# Reshaping an antibody against a MIP18 family-like protein

The target was a MIP18 family-like domain-containing protein from Pseudomonadota.

Target sequence: MIRAEAMSEPENATVCDSIRDALRMIIDPELGRNIVDLGLIYDVSVEDGGIAHVTMTTTTKGCPASEYLKEAVRNCVWYVPGVEYAEVRLTYEPAWTPDMMAG

Starting antibody Fv, numbered sequentially along each chain: VH: EVQLVESGGGLVQPGGSLRLSCAASGFTLGDYRIHWVRQAPGKGLEWVAYILPVKDRTSYADSVKGRFTISADTSKNTAYLQMNSLRAEDTAVYYCARLPDYGPHEEDLESSYWGQGTLVTVSS VL: DIQMTQSPSSLSASVGDRVTITCRASQSTSNWLAWYQQKPGKAPKLLIYSDDKLKSGVPSRFSGSRSGTDFTLTISSLQPEDFATYYCQQPGSYGRVTFGQGTKVEIK

Backbone model:
């Protein structure tokens, strides 16, 4: 069963790419740009068993939008094919800076 | 308020069949992993199966594979466990439940909702 | 699948005692263990989720901890209403759940 289960699910690297693509649909309400391009997603990984881990930040520590964004990320990630569990960690280490934006 | 109500238990002979129902209220059943967990008299808890309708996912314990089928009717907000080829060792109280889950909402991490249980007795 | 070995199967203790129940997972994983209390004729009640987080409304004398693949439920000062059977539970790969065998706590 182990081999059959692994073969029936997308590879973890492909799932990570799908997660990043899906997260581009989430718009930061303060800056009006998607959270991936803003550099708010510090890390995305998927481990066996469909466990997705996303480490994220917000532009300002303790802003009213941080709980909204964390919940939006969790919801978005969980619906990606290949994800069974979504764990989202909010961190400010390092603190976000405008240099983290993709353009 | 979240509620789960099981029904359909009863006395059945070995080799027989029963269908259990789990009627949900206070939430949309199709969005959550719904488990069946059973407990034989004087014994511990045993996971049986789950259904996650939104992802079209089901899974079964090895002890019931090929004999039990879990399904859901989202229009009735109800899950079902079809039990075929019943054996004496299937005698138990059957619970349907939402368990702690790393799902789409953070509050699901401490979710624990169980029905009252329905007794299935498999005896000659 | 991950197997959970729970110990002890039963114990006797006096009111006020510190009680410790353990579960060991068969492999090191990113499991988020839950602890349940069950009284006769009732559905299980969640005490601890995510290894060490106390469910809302549960008394603070209950606590959970993790060391590697070993998980511990502690009752710091046993009360008469804590007479029950306790189970650990992990979510497992792809949502496949496993329960420990249970620990019956009896008042001496």
């Amino acid at each position: 069963m182990i081999r059959a289960e692994a073969m029936s699910e997308p590879e973890n690297a492909t799932v990570c790419d799908s997660i990043r693509d899906a997260l581009r649909m989430i718009i930061d309400p303060e800056l009006g740009r998607n959270i991936v391009d803003l550099g708010l997603i510090y890390d995305v990984s998927v481990e066996d068993g469909g466990i997705a881990h996303v480490t994220m930040t917000t532009t300002t520590k303790g802003c009213p939008a941080s709980e909204y964004l964390k919940e939006a990320v969790r919801n978005c990630v969980w619906y990606v094919p290949g994800v069974e569990y979504a764990e989202v960690r909010l961190t400010y280490e390092p603190a976000w800076t405008p240099d983290m934006m993709a353009g | 308020e979240v509620q789960l109500v099981e029904s359909g238990g009863g006395l059945v002979q070995p080799g027989g069949s029963l269908r259990l129902s789990c009627a949900a209220s206070g939430f949309t059943l199709g969005d959550y992993r719904i488990h069946w967990v059973r407990q034989a008299p004087g014994k511990g808890l045993e996971w049986v199966a789950y259904i996650l309708p939104v992802k079209d996912r089901t899974s079964y314990a090895d002890s019931v594979k090929g004999r039990f089928t879990i399904s859901a009717d989202t229009s009735k907000n109800t899950a079902y466990l079809q039990m075929n080829s019943l054996r004496a060792e299937d005698t138990a109280v059957y619970y349907c439940a939402r368990l702690p889950d790393y799902g789409p909402h953070e509050e699901d991490l401490e979710s624990s909702y169980w029905g009252q249980g329905t007794l299935v007795t498999v005896s000659s | 699948d991950i197997q959970m070995t729970q110990s002890p199967s039963s114990l006797s203790a006096s009111v006020g005692d510190r009680v410790t129940i353990t579960c060991r997972a068969s492999q090191s994983t990113s499991n988020w263990l839950a602890w349940y209390q069950q009284k006769p004729g009732k559905a299980p009640k969640l005490l601890i989720y995510s290894d060490d987080k106390l469910k809302s409304g549960v008394p603070s004398r209950f606590s959970g901890s993790r060391s590697g693949t070993d998980f511990t439920l502690t009752i710091s000062s046993l009360q008469p209403e804590d007479f029950a059977t306790y189970y650990c539970q992990q979510p497992g790969s792809y949502g496949r759940v496993t329960f420990g065998q249970g620990t019956k706590v009896e008042i001496k």

All structures and binding changes here were predicted by computer, not measured in the lab.

## Heavy-chain CDR-H2 and the loops around target Glu84 and Tyr85

After heavy-chain Thr58Leu, the first trial, the binder showed a predicted gain in affinity, and this design became the template, the base for later swaps. Threonine had made no lasting contact, whereas leucine lay against target Arg3. Heavy-chain Arg33 also gained a hydrogen bond to the backbone of target Glu84, so the benefit may have been indirect.

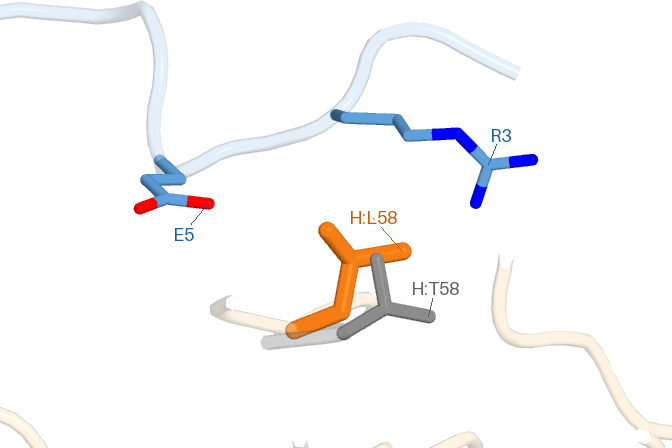
Heavy-chain Thr58Leu near target Arg3 and Glu5, with the old side chain gray, the new one orange and target residues blue. Throughout, dashed lines are the polar contacts of just the one model drawn; the text follows the consensus of the predictions, so the two can differ.

Heavy-chain Leu58Arg + light-chain Pro91Arg + Tyr94His seemed to hurt modelled binding badly, and the template stayed. The binder shifted position. Light-chain residue 91 let go of target Tyr85, while His94 only grazed target Glu9, giving up tyrosine's backbone hydrogen bond to target Gly49. Heavy-chain Arg58 lost the contact with target Arg3. No single swap could be blamed.

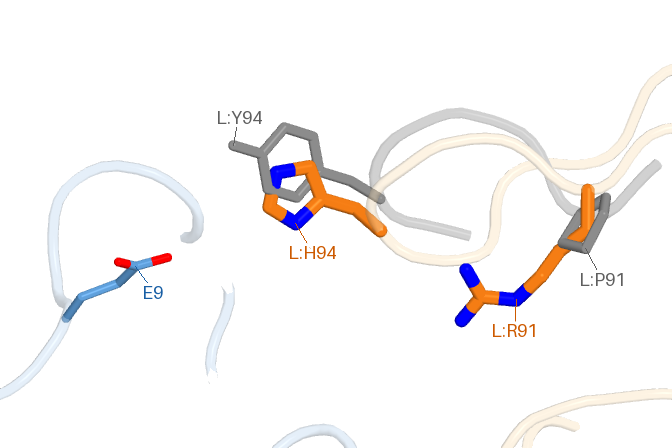
Light-chain Tyr94His and Pro91Arg with target Glu9, the old binder overlaid on the new pose.

Once heavy-chain Arg33Tyr + Asp101Ser + Tyr102Trp was made, the predicted interaction was severely undermined, and the set was dropped. Neutral tyrosine could not replace Arg33's salt bridge to target Glu84, and Ser101 made no contact. Trp102 reached target Ile51, Glu84 and Tyr85 in a shifted pose, but lacked the old backbone bond to target Ala86. The lost charge pairing was a plausible, unisolated cause.

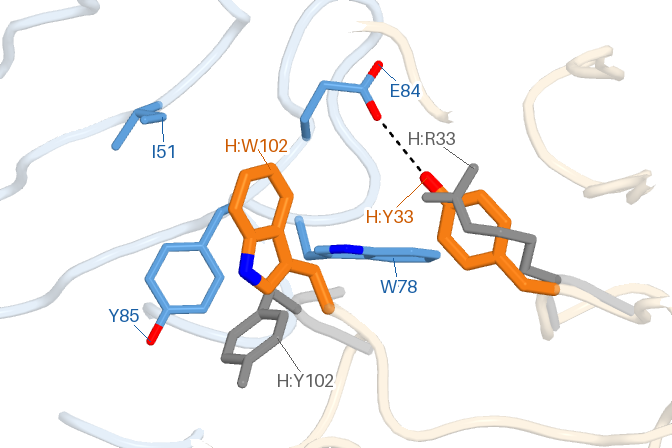
Heavy-chain Tyr102Trp and Arg33Tyr with target Ile51, Trp78, Glu84 and Tyr85, the old binder overlaid on the new pose.

In the light-chain Pro91Arg variant, computed recognition was far poorer, so proline stayed. Arginine formed a salt bridge with target Glu84 but lost proline's backbone hydrogen bond to target Tyr85. Heavy-chain Arg33 and Tyr50 also lost hydrogen bonds to Glu84, suggesting that the long newcomer disturbed an existing network.

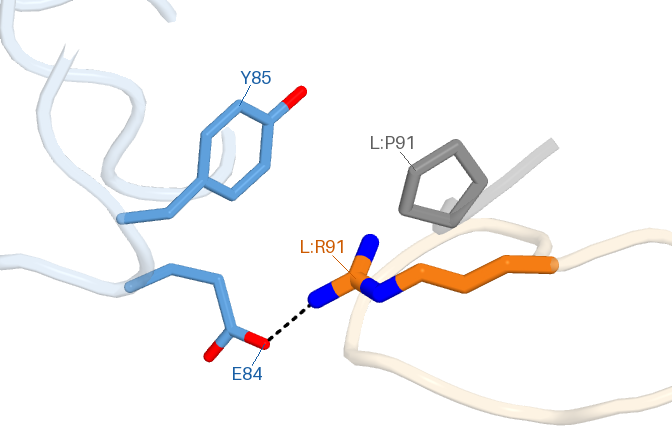
Light-chain Pro91Arg beside target Glu84 and Tyr85.

Heavy-chain Ser59Arg left the predicted grip about as it was and was not kept. A hydrogen bond to target Glu5 gave way to salt bridges with target Glu5, Glu9 and Glu84. Light-chain Gly92 and Gly95 meanwhile lost backbone bonds to target Tyr85, perhaps cancelling any benefit.

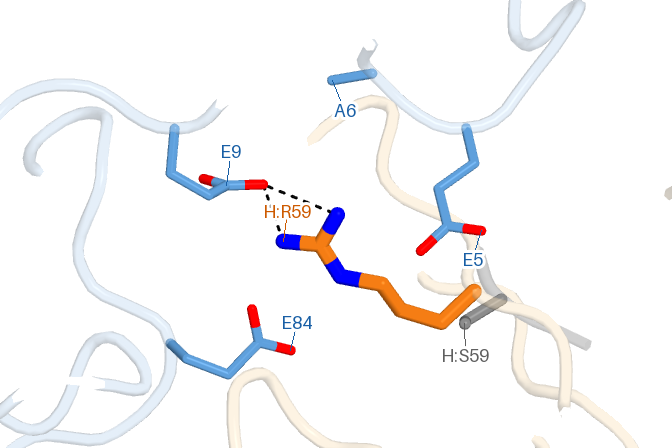
Heavy-chain Ser59Arg among target Glu5, Ala6, Glu9 and Glu84.

After heavy-chain Leu58His, predicted affinity was roughly level with the template, which kept its leucine. Histidine gave up the contact with target Arg3, while light-chain Ser30 gained a hydrogen bond to target His53. Touching Arg3 was apparently not essential.

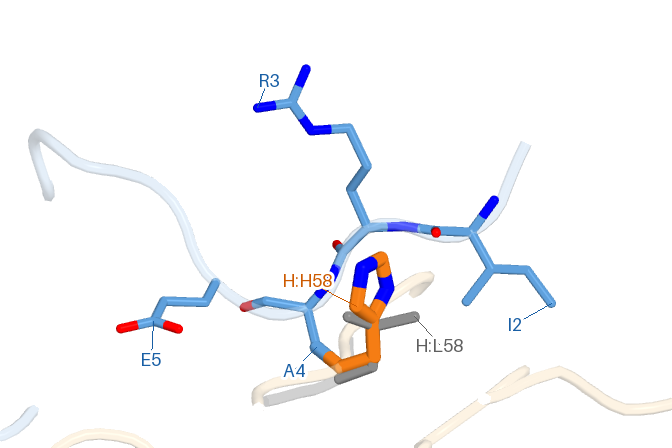
Heavy-chain Leu58His near target Ile2, Arg3, Ala4 and Glu5.

Heavy-chain Arg57Ser seemed to help modelled binding and gave the new template. Arginine's salt bridges to target Glu9 and Glu84 were replaced by a hydrogen bond to Glu84. Elsewhere, heavy-chain Arg33 settled against target Tyr85 and heavy-chain Glu106 paired with target Lys70. With Arg33 already serving Glu84, a small polar neighbor may have fitted better than another long cation.

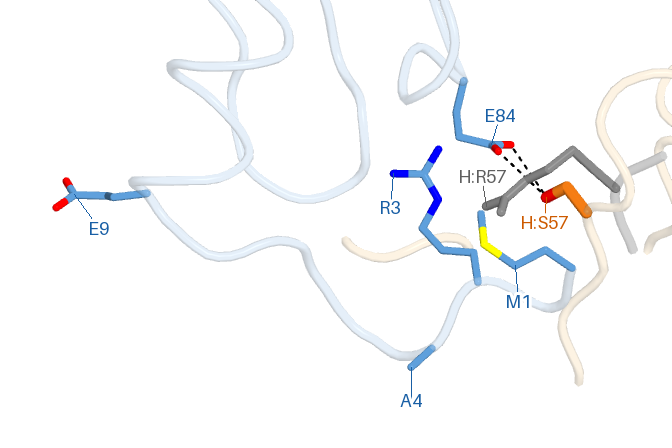
Heavy-chain Arg57Ser with target Met1, Arg3, Ala4, Glu9 and Glu84.

## CDR-H3 and the light-chain loops, from the helix to the strands

Once heavy-chain Asp56Asn + Glu106Lys + light-chain Pro91Ile was made, the predicted interaction was essentially preserved, and the template stood. Heavy-chain Lys106 lost the salt bridges to target Lys70 and Arg74, but removed a like-charge pairing with target Glu71 and kept the backbone bond to it. Light-chain Ile91 sat more firmly against target Tyr85, and heavy-chain Asn56 left target Met1. Gains and losses may have balanced.

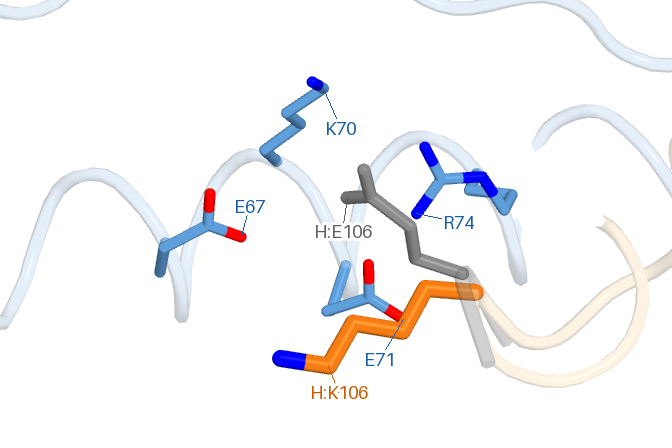
Heavy-chain Glu106Lys facing target Glu67, Lys70, Glu71 and Arg74.

In the heavy-chain Ser57Val + Asp101Pro + Tyr102Trp variant, computed recognition was much poorer, and the swaps were discarded. Valine had no hydroxyl to offer target Glu84. Pro101 gained a backbone bond to target Arg74, but Trp102 traded contacts with target Ala86 and Glu87 for target Trp78. Both sets containing Trp102 had now fared badly, though neither isolated it.

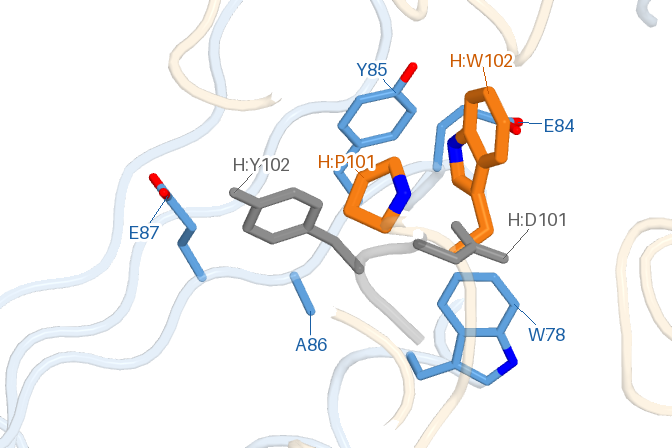
Heavy-chain Tyr102Trp and Asp101Pro with target Trp78, Glu84, Tyr85, Ala86 and Glu87.

Light-chain Asn31Phe loosened the predicted grip and was set aside. Asparagine had made no contact, while phenylalanine rested on target Ile51 and Tyr85, a patch light-chain Trp32 already covered. Heavy-chain Arg33 lost its contact with Tyr85, and heavy-chain Ser57 its bond to target Glu84. The added ring may have crowded the site.

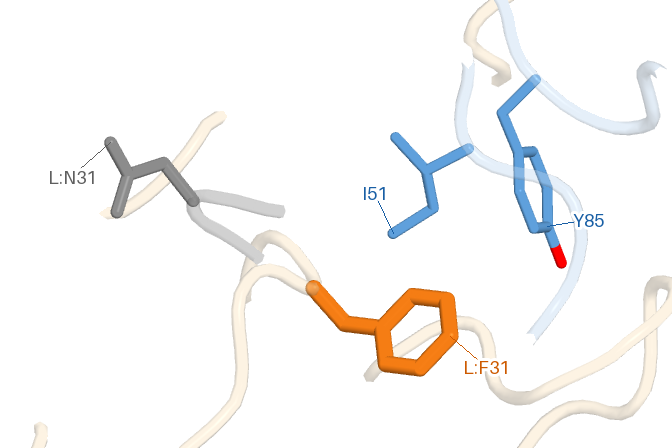
Light-chain Asn31Phe with target Ile51 and Tyr85, the old binder overlaid on the new pose.

After light-chain Pro91Arg was tried on the current template, predicted affinity fell steeply, and proline again stayed. Arginine touched target Tyr85 more than proline did, but heavy-chain Arg33 once more lost its backbone bond to target Glu84. Heavy-chain Tyr102 also lost its bond to target Ala86, supporting the idea that arginine here unsettled other contacts.

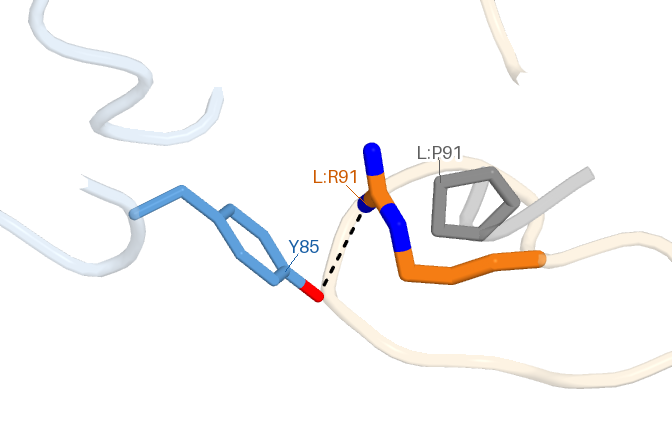
Light-chain Pro91Arg beside target Tyr85.

Heavy-chain Asp31Ser + light-chain Asn31Phe + Trp32Gly seemed to help modelled binding and became the template. Light-chain Phe31 took over target Ile51 and Tyr85 as Gly32 vacated them, and light-chain Ser30 gained a hydrogen bond to target Glu47. Heavy-chain residue 31 only brushed target Trp78 either way. Since Phe31 alone had hurt, removing tryptophan plausibly made room for it, although the heavy-chain swap could have contributed.

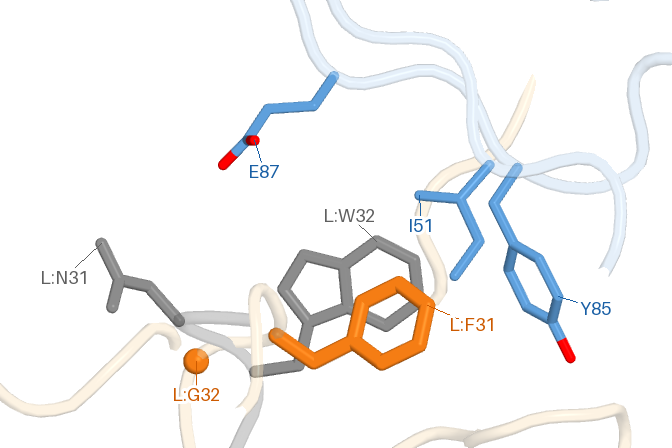
Light-chain Trp32Gly and Asn31Phe with target Ile51, Tyr85 and Glu87.

Once heavy-chain Ser57Tyr was made, the predicted interaction was weakened, so serine remained. The ring leaned on target Arg3 and Glu84 but lost serine's hydrogen bond to Glu84. Heavy-chain Tyr50 bonded to that glutamate instead, apparently without making up the difference. This again suggested that position 57 suited something small and polar.

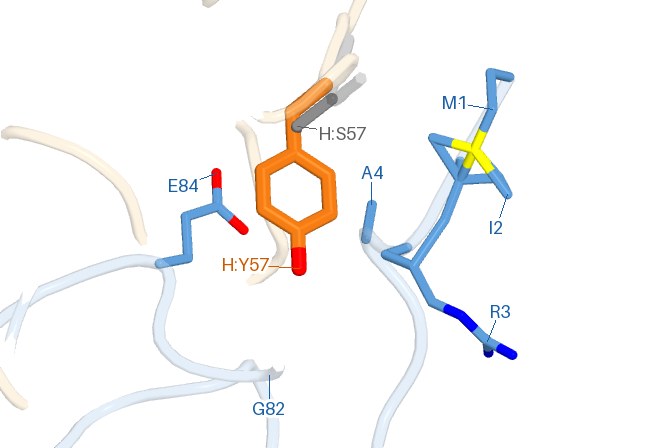
Heavy-chain Ser57Tyr with target Met1, Ile2, Arg3, Ala4, Gly82 and Glu84.

In the heavy-chain Glu106Tyr variant, computed recognition was far poorer, and glutamate was retained. Tyrosine lay against target Arg74, without the salt bridges to target Lys70 and Arg74 or the backbone bond to target Glu71. Heavy-chain Pro104 and His105 lost hydrogen bonds too. Lysine had been tolerated here alongside other swaps, so disturbed loop geometry may have mattered more than lost charge.

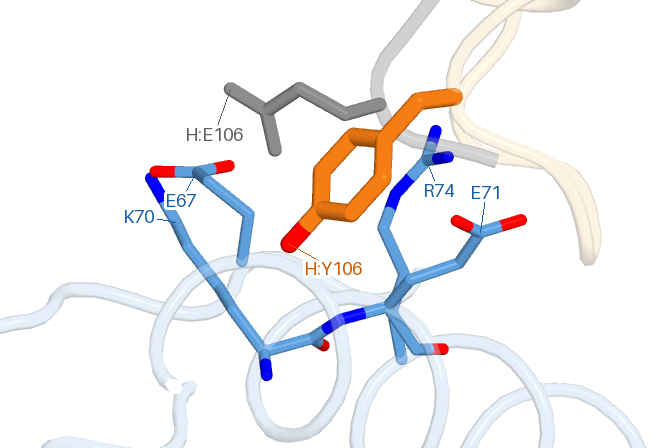
Heavy-chain Glu106Tyr facing target Glu67, Lys70, Glu71 and Arg74.

Light-chain Tyr94Phe kept the predicted grip much as it was and was not adopted. Removing the hydroxyl ended a contact with target Asp48, which apparently contributed little in this template.

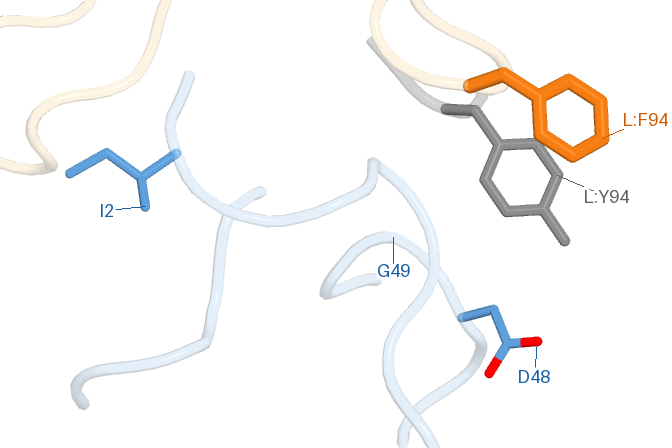
Light-chain Tyr94Phe near target Ile2, Asp48 and Gly49.

## CDR-H3 along target Glu71 to Tyr79

After heavy-chain Ser31Gly + Tyr102Asp + Leu109Val, predicted affinity rose, giving a new template. Asp102 stayed against target Tyr85 but exchanged a backbone bond with target Ala86 for one with target Arg74. Val109 made closer contact with Arg74, Gly31 touched nothing, and heavy-chain Pro104 reached target Tyr79. Smaller side chains may have let the loop settle onto the helix, but no swap could be credited alone.

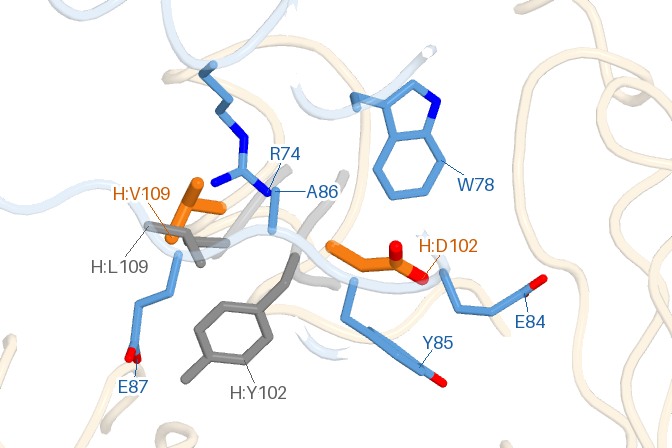
Heavy-chain Tyr102Asp and Leu109Val with target Arg74, Trp78, Glu84, Tyr85, Ala86 and Glu87.

Heavy-chain His105Leu seemed to hurt modelled binding, so histidine stayed. It had hydrogen-bonded to target Glu71 and, through a backbone bond, to target Arg74. Leucine only skimmed these residues and target Asn75, probably a poor match for so polar a surface.

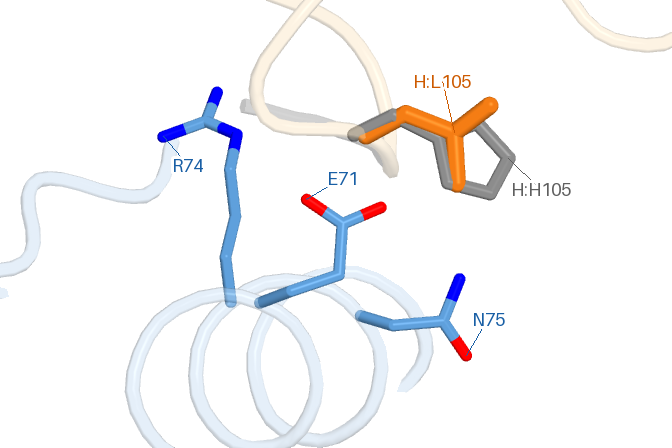
Heavy-chain His105Leu with target Glu71, Arg74 and Asn75.

Once heavy-chain Pro104Trp was made, the predicted interaction was drastically undermined, and the swap was rejected. Proline had nestled against target Trp78 and Tyr79, with backbone hydrogen bonding to target Asn75. The tryptophan variant could not be placed reliably, so its contacts offered no explanation. Added bulk and the loss of proline's rigidity were both possible causes.

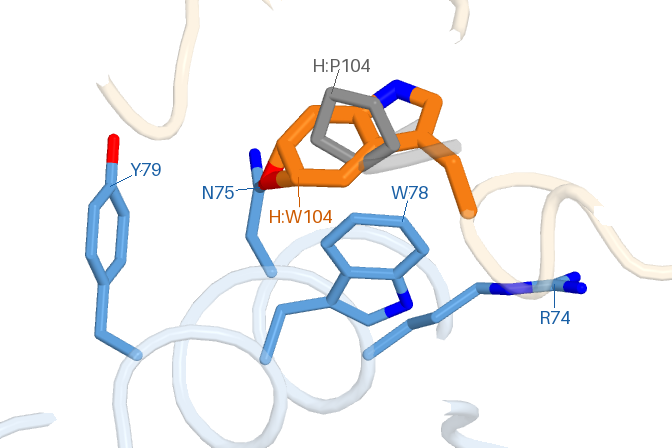
Heavy-chain Pro104Trp with target Arg74, Asn75, Trp78 and Tyr79.

## The whole interface

The best design carried heavy-chain Asp31Gly + Arg57Ser + Thr58Leu + Tyr102Asp + Leu109Val and light-chain Asn31Phe + Trp32Gly. It was predicted to bind far better than the starting antibody, with a confidently modelled interface.

Final sequence: VH: EVQLVESGGGLVQPGGSLRLSCAASGFTLGGYRIHWVRQAPGKGLEWVAYILPVKDSLSYADSVKGRFTISADTSKNTAYLQMNSLRAEDTAVYYCARLPDDGPHEEDVESSYWGQGTLVTVSS VL: DIQMTQSPSSLSASVGDRVTITCRASQSTSFGLAWYQQKPGKAPKLLIYSDDKLKSGVPSRFSGSRSGTDFTLTISSLQPEDFATYYCQQPGSYGRVTFGQGTKVEIK

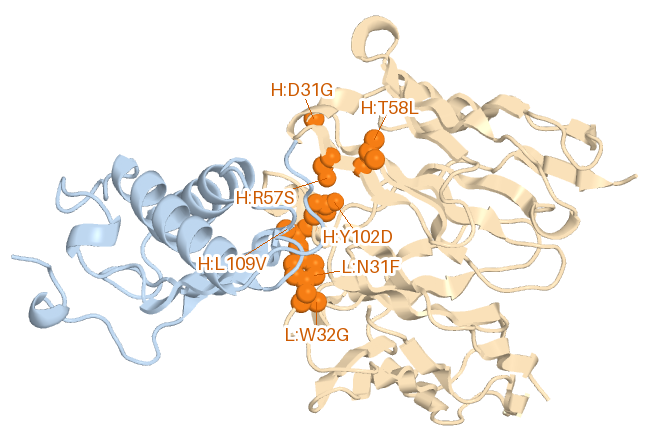
The final complex, with the target pale blue, the binder pale orange and side chains that differ from the start as orange spheres.

On the target's helix, the predictions favored a compact CDR-H3 held by backbone hydrogen bonds. Heavy-chain Pro104 sat against target Trp78 and Tyr79, polar His105 met target Glu71, and Glu106 paired with target Lys70. Heavy-chain Leu52 and Lys55 also covered Trp78, though neither was varied.

Around target Glu84 and Tyr85, they favored keeping heavy-chain Arg33, with a small hydrogen-bonding residue at heavy-chain 57 and a compact one at light-chain 91. Target Ile51 and Tyr85 seemed to suit a single aromatic side chain from light-chain 31 or 32, given room beside it.

The predictions argued against arginine at light-chain 91, large rings at heavy-chain 57, 104 and 106, and leucine at heavy-chain 105. Extra salt bridges to the target's glutamates brought no predicted gain where they came at the cost of existing hydrogen bonds.